# Reading a nanobody interface, edit by edit

The target is an ArnR1-like winged helix-turn-helix domain-containing protein, possibly just one domain of it: MLLTEFEKTILLSLFILAKGSTRRSVKLELLLSKFPIRHRKMVKQYLEGLVKGGYLSRKGDSFSINNDALKVISNYLVKGPRARL

The starting binder is a nanobody (VHH): QVQLQESGGGLVQAGGSLRLSCAASGSTFSMLIAGWYRQAPGKQRELVAVIAAGVTYYADSVKGRFTISRDNAKNTVYLQMDSLRPEDTAVYYCNAFLEGRDGRDYWGQGTQVTVSS

Structure prediction before any mutation:
């Protein structure tokens, strides 16, 4: 499943705030504080989609990354240069 | 066509500083995620630093010495490298995802950083 670049930005932000753990939850307020005010409504909307897509788990007003999200983030952080096709 | 161009590499003595720049040409789209990677001869490329929104991430080997930053108006990402060590010698590559693109990341061609003792 391809994620939009904004969705990847949200996943990476959650990964960093959770110190790389799938066991740590990040409060919505903390996550939103990292984005410009004009983007925060869109961040909330994408979070709903990422939960439904199985990338995030929600507990009240907090979110944690799942193993599927960790794979996306880990591939990005380790990925080498792409050959041009 | 979008291309990333690194600059600011060179030869520097240990303890010195360099500032790398990476600018996107051929695009008006902002960088959403930008990062620096490095590759020394005979080693796999490794992450140095990444910036997304208001968060930054650093490899442990560069924490406290390197600072990533971004100028959205110039569509440019920077890597300030202080207290350089010979083990920082590598080709440094920038990588970025641009807003409004179909999930494709872009890579620069690399800039050599050489730190002599």
């Amino acid at each position: 499943m391809l994620l939009t670049e904004f969705e990847k930005t949200i996943l990476l932000s959650l990964f960093i705030l959770a110190k790389g753990s799938t066991r740590r939850s990040v409060k919505l307020e903390l996550l939103l504080s990292k984005f410009p005010i004009r983007h925060r409504k869109m961040v909330k909307q994408y979070l709903e989609g990422l939960v439904k897509g199985g990338y995030l788990s929600r507990k009240g007003d907090s979110f944690s990354i799942n193993n599927d999200a960790l794979k996306v983030i880990s591939n990005y952080l380790v990925k080498g240069p792409r050959a041009r096709l | 066509q979008v291309q990333l161009q690194e600059s600011g590499g060179g030869l520097v003595q240990a303890g010195g500083s360099l500032r790398l720049s990476c600018a996107a040409s051929g695009s008006t789209f902002s960088m959403l995620i930008a990062g620096w990677y490095r590759q020394a001869p005979g080693k796999q490329r490794e992450l140095v630093a990444v910036i997304a929104a208001g968060v930054t991430y650093y490899a442990d080997s560069v924490k406290g010495r390197f600072t990533i930053s971004r100028d959205n108006a110039k569509n440019t990402v920077y890597l300030q490298m202080d207290s350089l060590r010979p083990e920082d010698t590598a080709v440094y590559y920038c990588n970025a995802f641009l807003e409004g693109r179909d999930g494709r990341d872009y890579w620069g061609q690399g800039t050599q950083v050489t730190v002599s003792s």

The site combines a helical stretch of the target (E5 to L17), a patch around K34 and F35, and the tail from Y76 onward. The nanobody meets it with its three CDR loops and part of its framework. All structures and outcomes here are computed predictions, with no experiment behind them.

Numbering runs sequentially along each chain, without an antibody scheme. Edited residues belong to the binder, and the residues they touch belong to the target. Each step starts from, and is compared with, the best design so far: the parent sequence.

## The CDR2 and CDR3 loops

Step 1. Is G54→V + L98→K + G103→A predicted to make a better binder? G54 shares a backbone hydrogen bond with K34, L98 has no steady contact, and G103 grazes E5 and R82.

Result: No, a far worse one, with no reliable pose. Replacing glycines may strain the loops, but no single edit can be blamed.

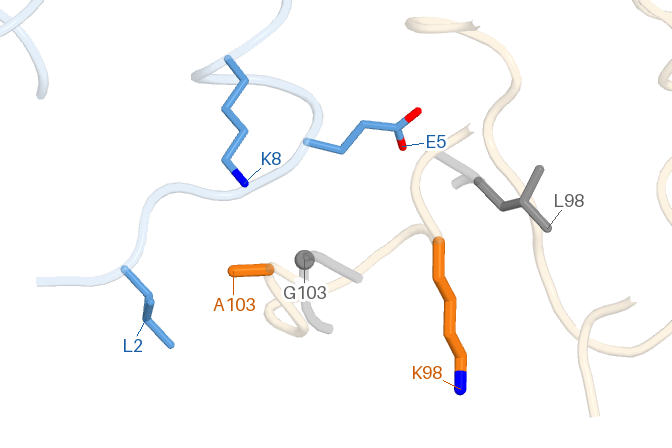
G103→A and L98→K near target L2, E5 and K8, with old side chains gray, new ones orange and target residues blue. These views use one predicted model apiece and draw its polar contacts as dashes; a bond that most other predictions lack is treated as absent in the text.

Step 2. Could you say whether A53→F + D102→S + G103→H is favourable for predicted binding? A53 rests on F35, D102 has no lasting contact, and G103 grazes E5 and R82.

Result: Yes, favourable, and this becomes the parent sequence. F53 reaches T9, F35, P36 and H39, while S102 brushes E5. H103 lies against L2 and forms a backbone hydrogen bond to E5. Burying an aromatic ring and removing an acid near E5 could both help.

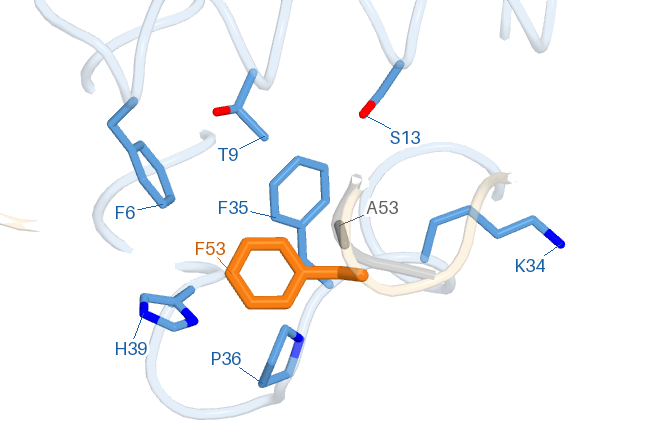
A53→F among target F6, T9, F35, P36 and H39.

## CDR1 and its neighbours at the target helix

Step 3. Predicted gain, loss or no change from L32→F + G54→S? L32 sits against E5 and F6, and G54 bonds to K34's backbone.

Result: Loss. F32 touches E5 and T9 but leaves F6. S54 still bonds to K34's backbone, while binder V55 loses L17. The added bulk may shift both loops.

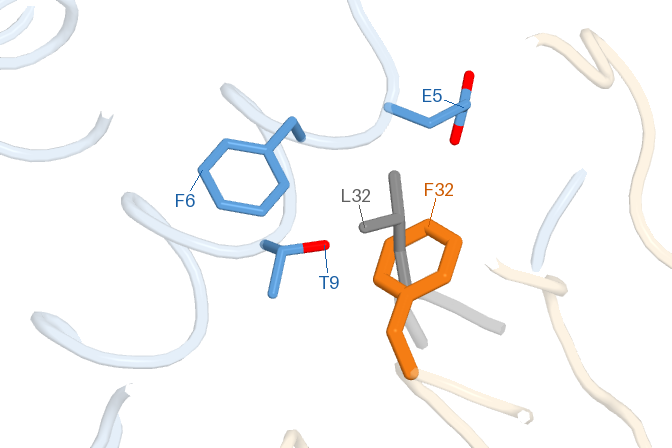
L32→F beside target E5, F6 and T9.

Step 4. Would the modelled binder bind better or worse after L32→M + F53→G + S102→D? L32 touches E5 and F6, F53 spans T9, F35, P36 and H39, and S102 brushes E5.

Result: Far worse. M32 keeps only F6, G53 merely skims the surface, and D102 finds no steady partner. Removing the ring probably leaves a gap.

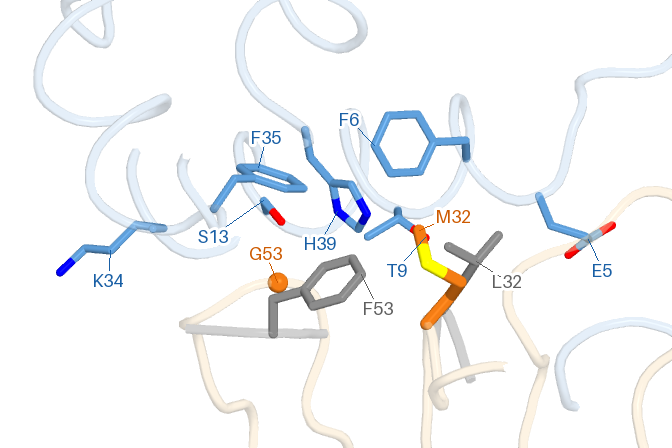
F53→G and L32→M near target E5, F6, T9 and F35.

Step 5. Does L32→P + F97→L improve predicted binding? L32 lies on E5 and F6, and F97 on E5 and Y76.

Result: No, it is far worse, and the model cannot place the binder confidently. Proline may distort CDR1, though the edits are not separated here.

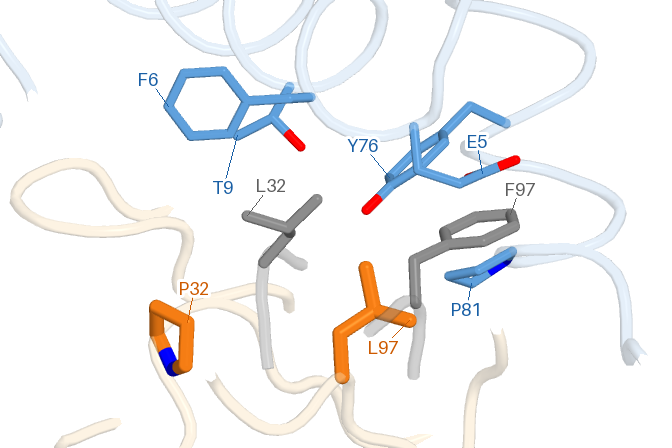
F97→L and L32→P near target E5, F6 and Y76.

Step 6. Is L32→S + F53→V + V55→F expected to be favourable? L32 meets E5 and F6, F53 covers the F35 patch, and V55 nestles among S13, I16, L17 and K34.

Result: No, strongly unfavourable, with no dependable pose. Shrinking two nonpolar side chains while enlarging another plausibly spoils the fit.

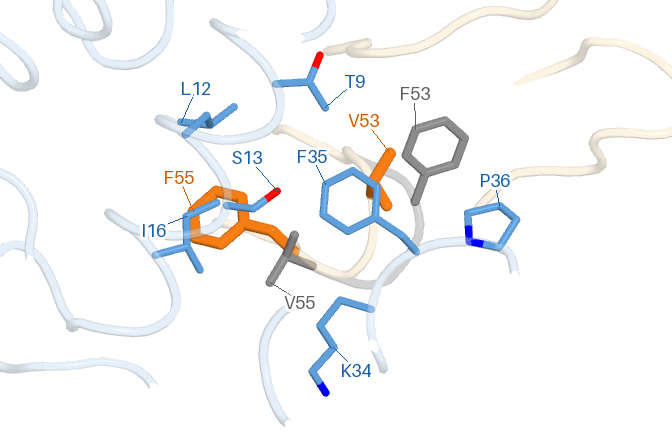
V55→F and F53→V laid onto the parent's pose, near target T9, S13, I16, K34 and F35.

## The flanks, at target I16 and E5

Step 7. Gain, loss or no change in the prediction for Y57→F + H103→D? Y57 leans on I16 and L77, while H103 touches L2 and has a backbone bond to E5.

Result: Loss. F57 keeps both partners, but D103 holds none. Repulsion from target E5 is a possible cause, as is the missing tyrosine hydroxyl.

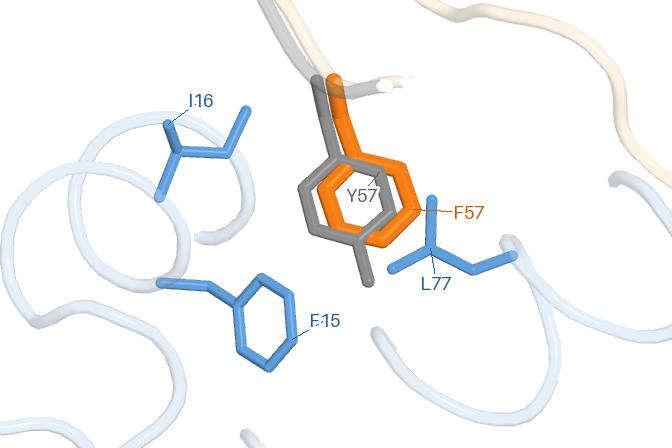
Y57→F beside target F15, I16 and L77.

Step 8. Should predicted binding be better or worse after F53→G + H103→G? F53 covers T9, F35, P36 and H39, and H103 engages L2 and E5.

Result: Far worse. G103 keeps the backbone bond to E5, but G53 hardly reaches the target. New contacts from binder I33 and A52 apparently cannot replace the ring.

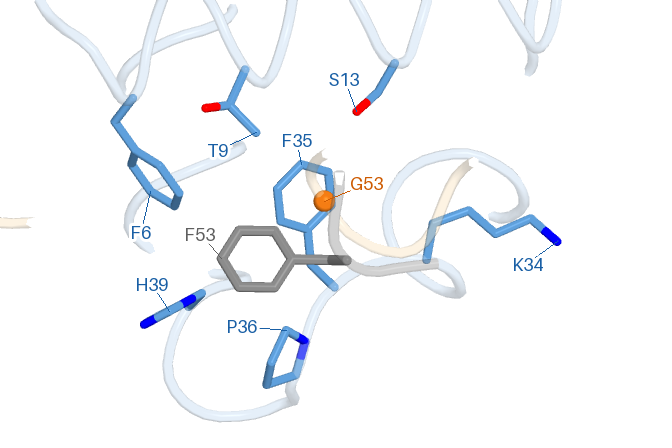
F53→G near target T9, F35, P36 and H39.

Step 9. Does L32→M + T56→I make a better binder in the model? L32 contacts E5 and F6, and T56 grazes I16.

Result: No, a worse one. M32 gives up E5, and I56 still only grazes I16. Binder I33 loses L12 and binder H103 loses L2, suggesting looser seating along the helix.

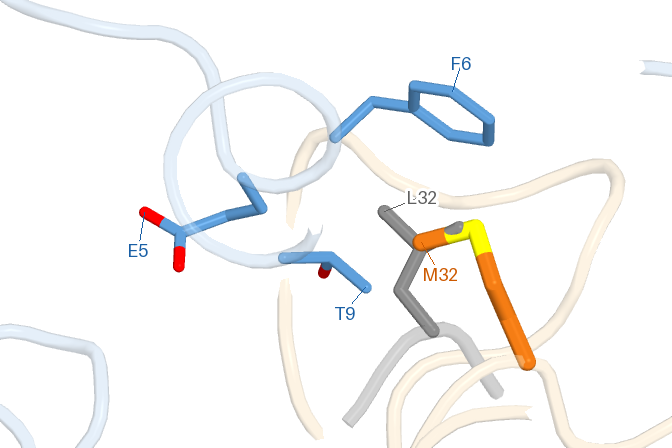
L32→M beside target E5, F6 and T9.

## The CDR2 turn at target K34 and F35

Step 10. Can you tell whether F53→A + G54→E favours predicted binding? F53 covers the F35 patch, and G54 pairs with K34's backbone.

Result: Unfavourable. A53 touches only K34 and F35. E54 keeps the backbone bond and lies against K34, but forms no salt bridge that might offset the lost packing.

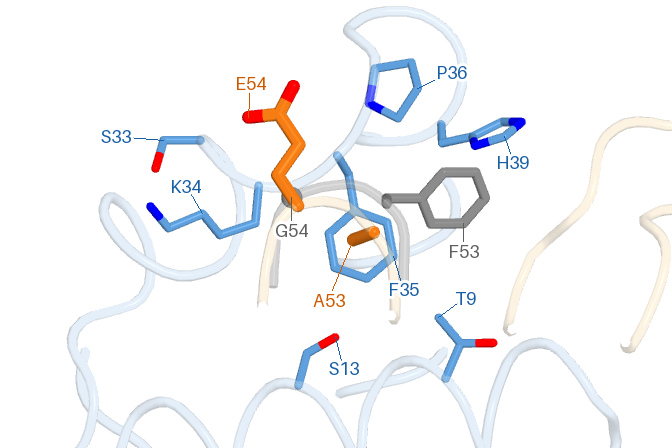
F53→A and G54→E near target K34, F35, P36 and H39.

Step 11. Is a gain, a loss or no change expected from F53→L + G54→Y + R101→N? F53 and G54 hold the F35 patch and K34, while R101 brushes E5.

Result: A large loss, with no trustworthy pose. A bulky residue at 54 may not suit the turn, but there are no contacts to confirm this.

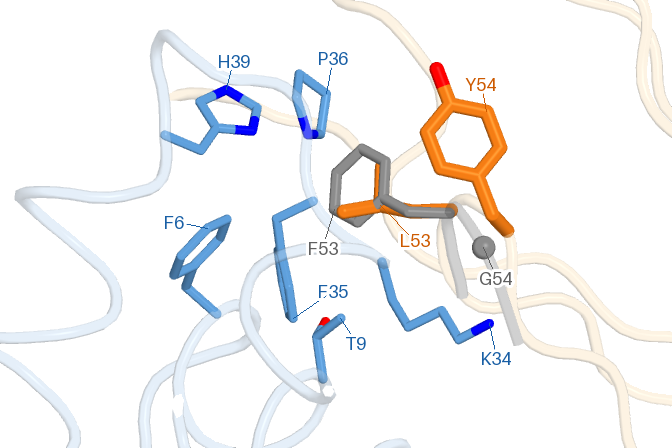
F53→L and G54→Y near target T9, K34, F35 and P36.

Step 12. Would modelled binding be better or worse after F53→G + G54→Q + V55→S? Together the old residues cover the F35 patch, K34, S13, I16 and L17.

Result: Far worse, and no pose is convincing. The turn loses much of its nonpolar surface, which probably leaves little to anchor it.

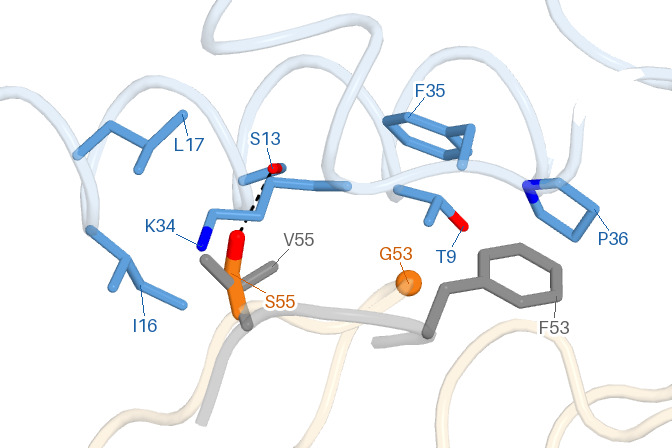
V55→S and F53→G near target I16, L17, K34 and F35.

Step 13. Is G54→E + R101→K + H103→N predicted to improve the binder? G54 bonds to K34, R101 brushes E5, and H103 engages L2 and E5.

Result: No, it is worse. E54 only skims S33 and K34, K101 has no stable contact, and N103 just grazes E5. Lost backbone bonds in both loops are a likely reason.

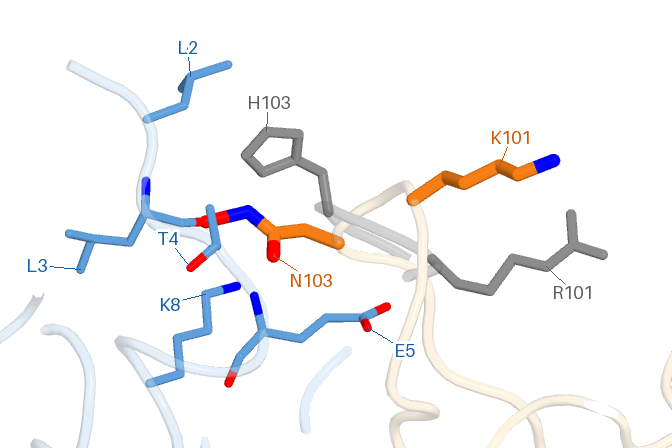
H103→N and R101→K near target L2, E5 and K8.

Step 14. Would you call F53→L + G54→E favourable in the model? F53 lies on the F35 patch, and G54 bonds to K34's backbone.

Result: No, strongly unfavourable, with no settled pose. Alanine at 53 fares less badly with the same E54 in step 10, so size alone seems not to explain it.

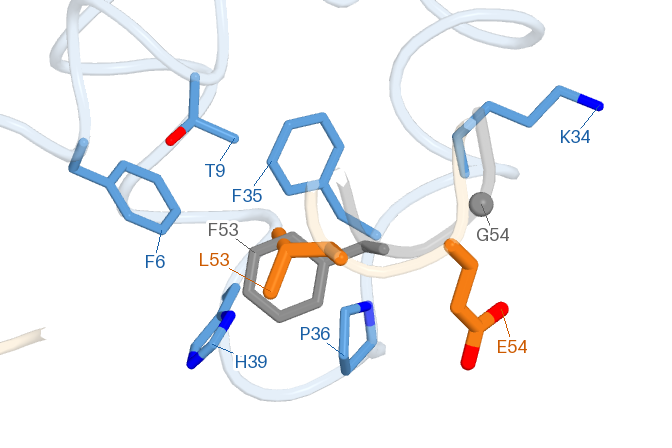
F53→L and G54→E near target K34, F35, P36 and H39.

Step 15. Computed gain, loss or no change from S30→T + F53→L? S30 grazes R38, and F53 spans T9, F35, P36 and H39.

Result: A large loss. T30 grazes R38 as before, while L53 retains only F35. Branched leucine seems a poor substitute for a flat ring.

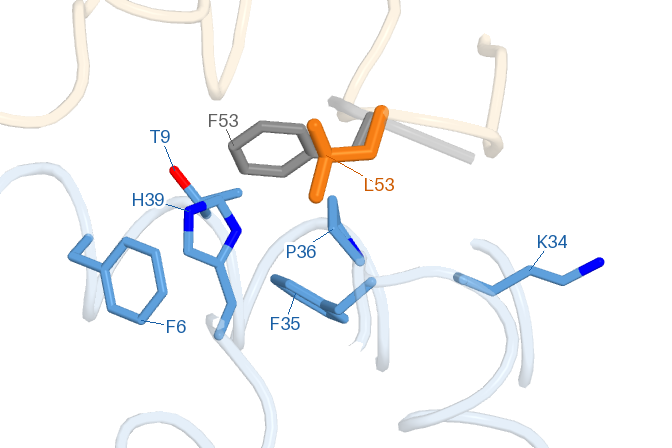
F53→L near target T9, F35, P36 and H39.

## CDR3, the target helix and the tail

Step 16. Is the binder expected to bind better or worse after F97→L + D105→E? F97 rests on E5 and Y76, and D105 has no steady contact in this parent.

Result: Far better, and both edits carry forward. L97 meets E5 and K8, while E105 hydrogen-bonds to Y76 and lies against Y76 and P81. Framework Y37 gains K79, and framework L47 pairs with V78's backbone. The smaller residue at 97 may let the tail settle closer, which would point to proline as the trouble in step 5.

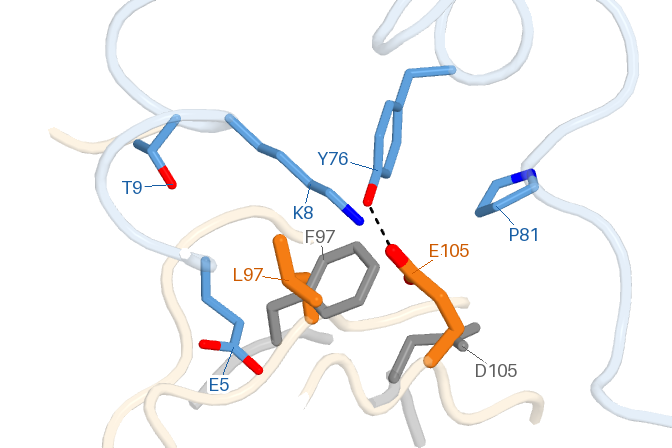
F97→L and D105→E near target E5, K8, Y76 and P81.

Step 17. Does E99→D + H103→G + E105→D make a better predicted binder? E99 has no lasting contact, H103 now hydrogen-bonds to K8, and E105 holds Y76 and P81.

Result: Yes, it does, and it becomes the parent sequence. G103 makes backbone bonds to E5 and K8, and D105 keeps the glutamate's contacts. Glycine may let the loop approach more closely. D99 sits near the like-charged E5, so its contacts do not explain the gain.

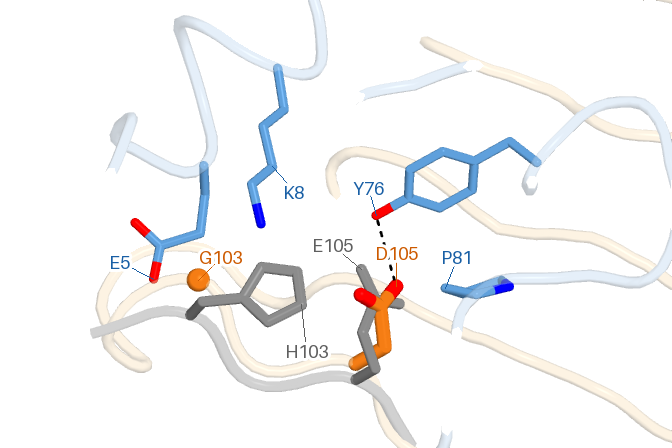
E105→D and H103→G near target E5, K8, Y76 and P81.

Step 18. Could you say whether Y57→F + R101→K + G103→D is predicted to be favourable? Y57 touches I16 and L77, R101 has a backbone bond to E5, and G103 has them to E5 and K8.

Result: No, strongly unfavourable. F57 loses L77, K101 and D103 keep only glancing contacts, and framework Y37 and R45 release K79. As in step 7, an acid near E5 may be unwelcome.

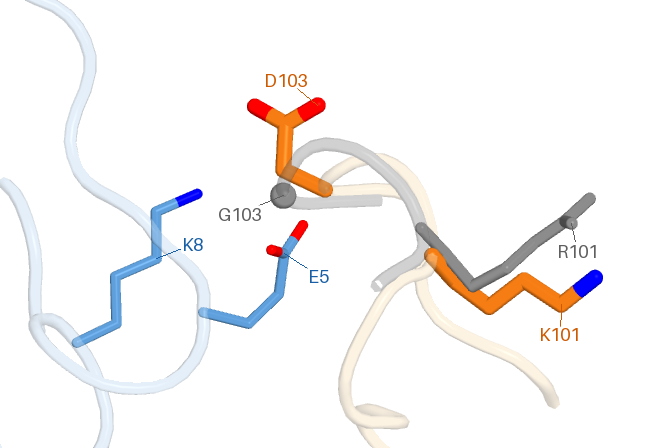
G103→D and R101→K near target E5 and K8.

Step 19. Gain, loss or no change in predicted binding from V55→I + T56→V + R104→K? V55 sits among S13, I16, L17 and K34, T56 grazes I16, and R104 brushes E5 and R84.

Result: A large loss. I55 and V56 keep the same partners, while K104 has none. Framework Y37 and R45 lose K79, but the local contacts do not explain why such conservative edits cost so much.

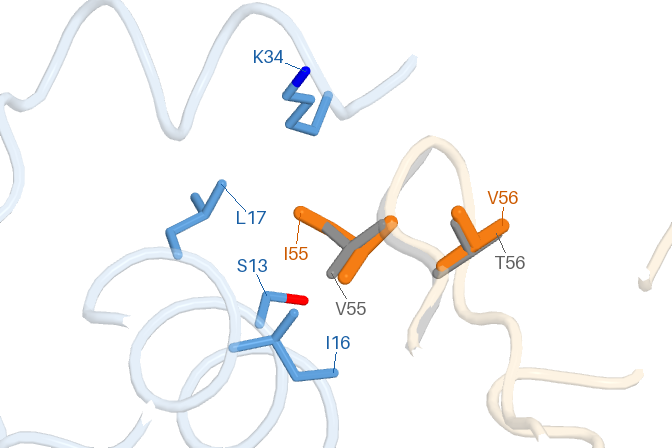
V55→I and T56→V near target S13, I16, L17 and K34.

## The whole interface

The best design comes from step 17 and carries A53→F + F97→L + E99→D + D102→S. It has a confidently modelled interface and is predicted to bind far better than the start.

Its sequence is: QVQLQESGGGLVQAGGSLRLSCAASGSTFSMLIAGWYRQAPGKQRELVAVIAFGVTYYADSVKGRFTISRDNAKNTVYLQMDSLRPEDTAVYYCNALLDGRSGRDYWGQGTQVTVSS

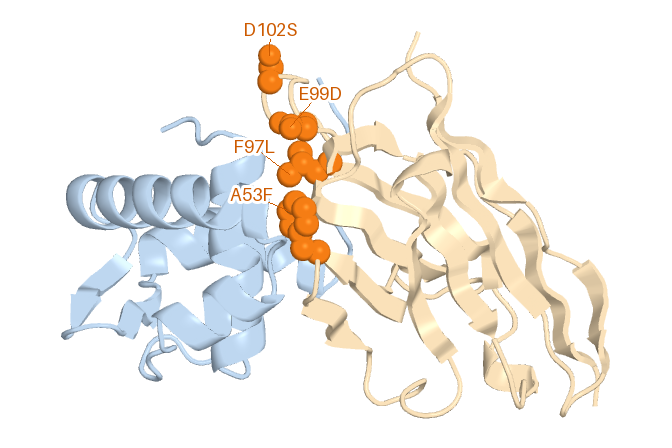
The final complex, with the target pale blue, the binder pale orange and side chains that differ from the start as orange spheres.

Because edits always come in groups, each position's preference is an inference. The predictions favor an aromatic ring at binder 53 over target F35, P36 and H39, glycine at 54 against K34's backbone, and compact valine at 55 by I16 and L17. Along the target helix, they favor nonpolar L32 and I33, leucine at 97, and a CDR3 whose backbone at 101 to 103 bonds to E5, with glycine at 103 in the best design. The target's tail is held by binder Y37, R45, L47, Y57 and W107, plus an acid at 105, where aspartate and glutamate both reach Y76.

The predictions argue against replacing the ring at 53 with something smaller, adding a side chain at 54, exchanging L32, putting an acid at 103, or making edits that loosen the framework's hold on target K79.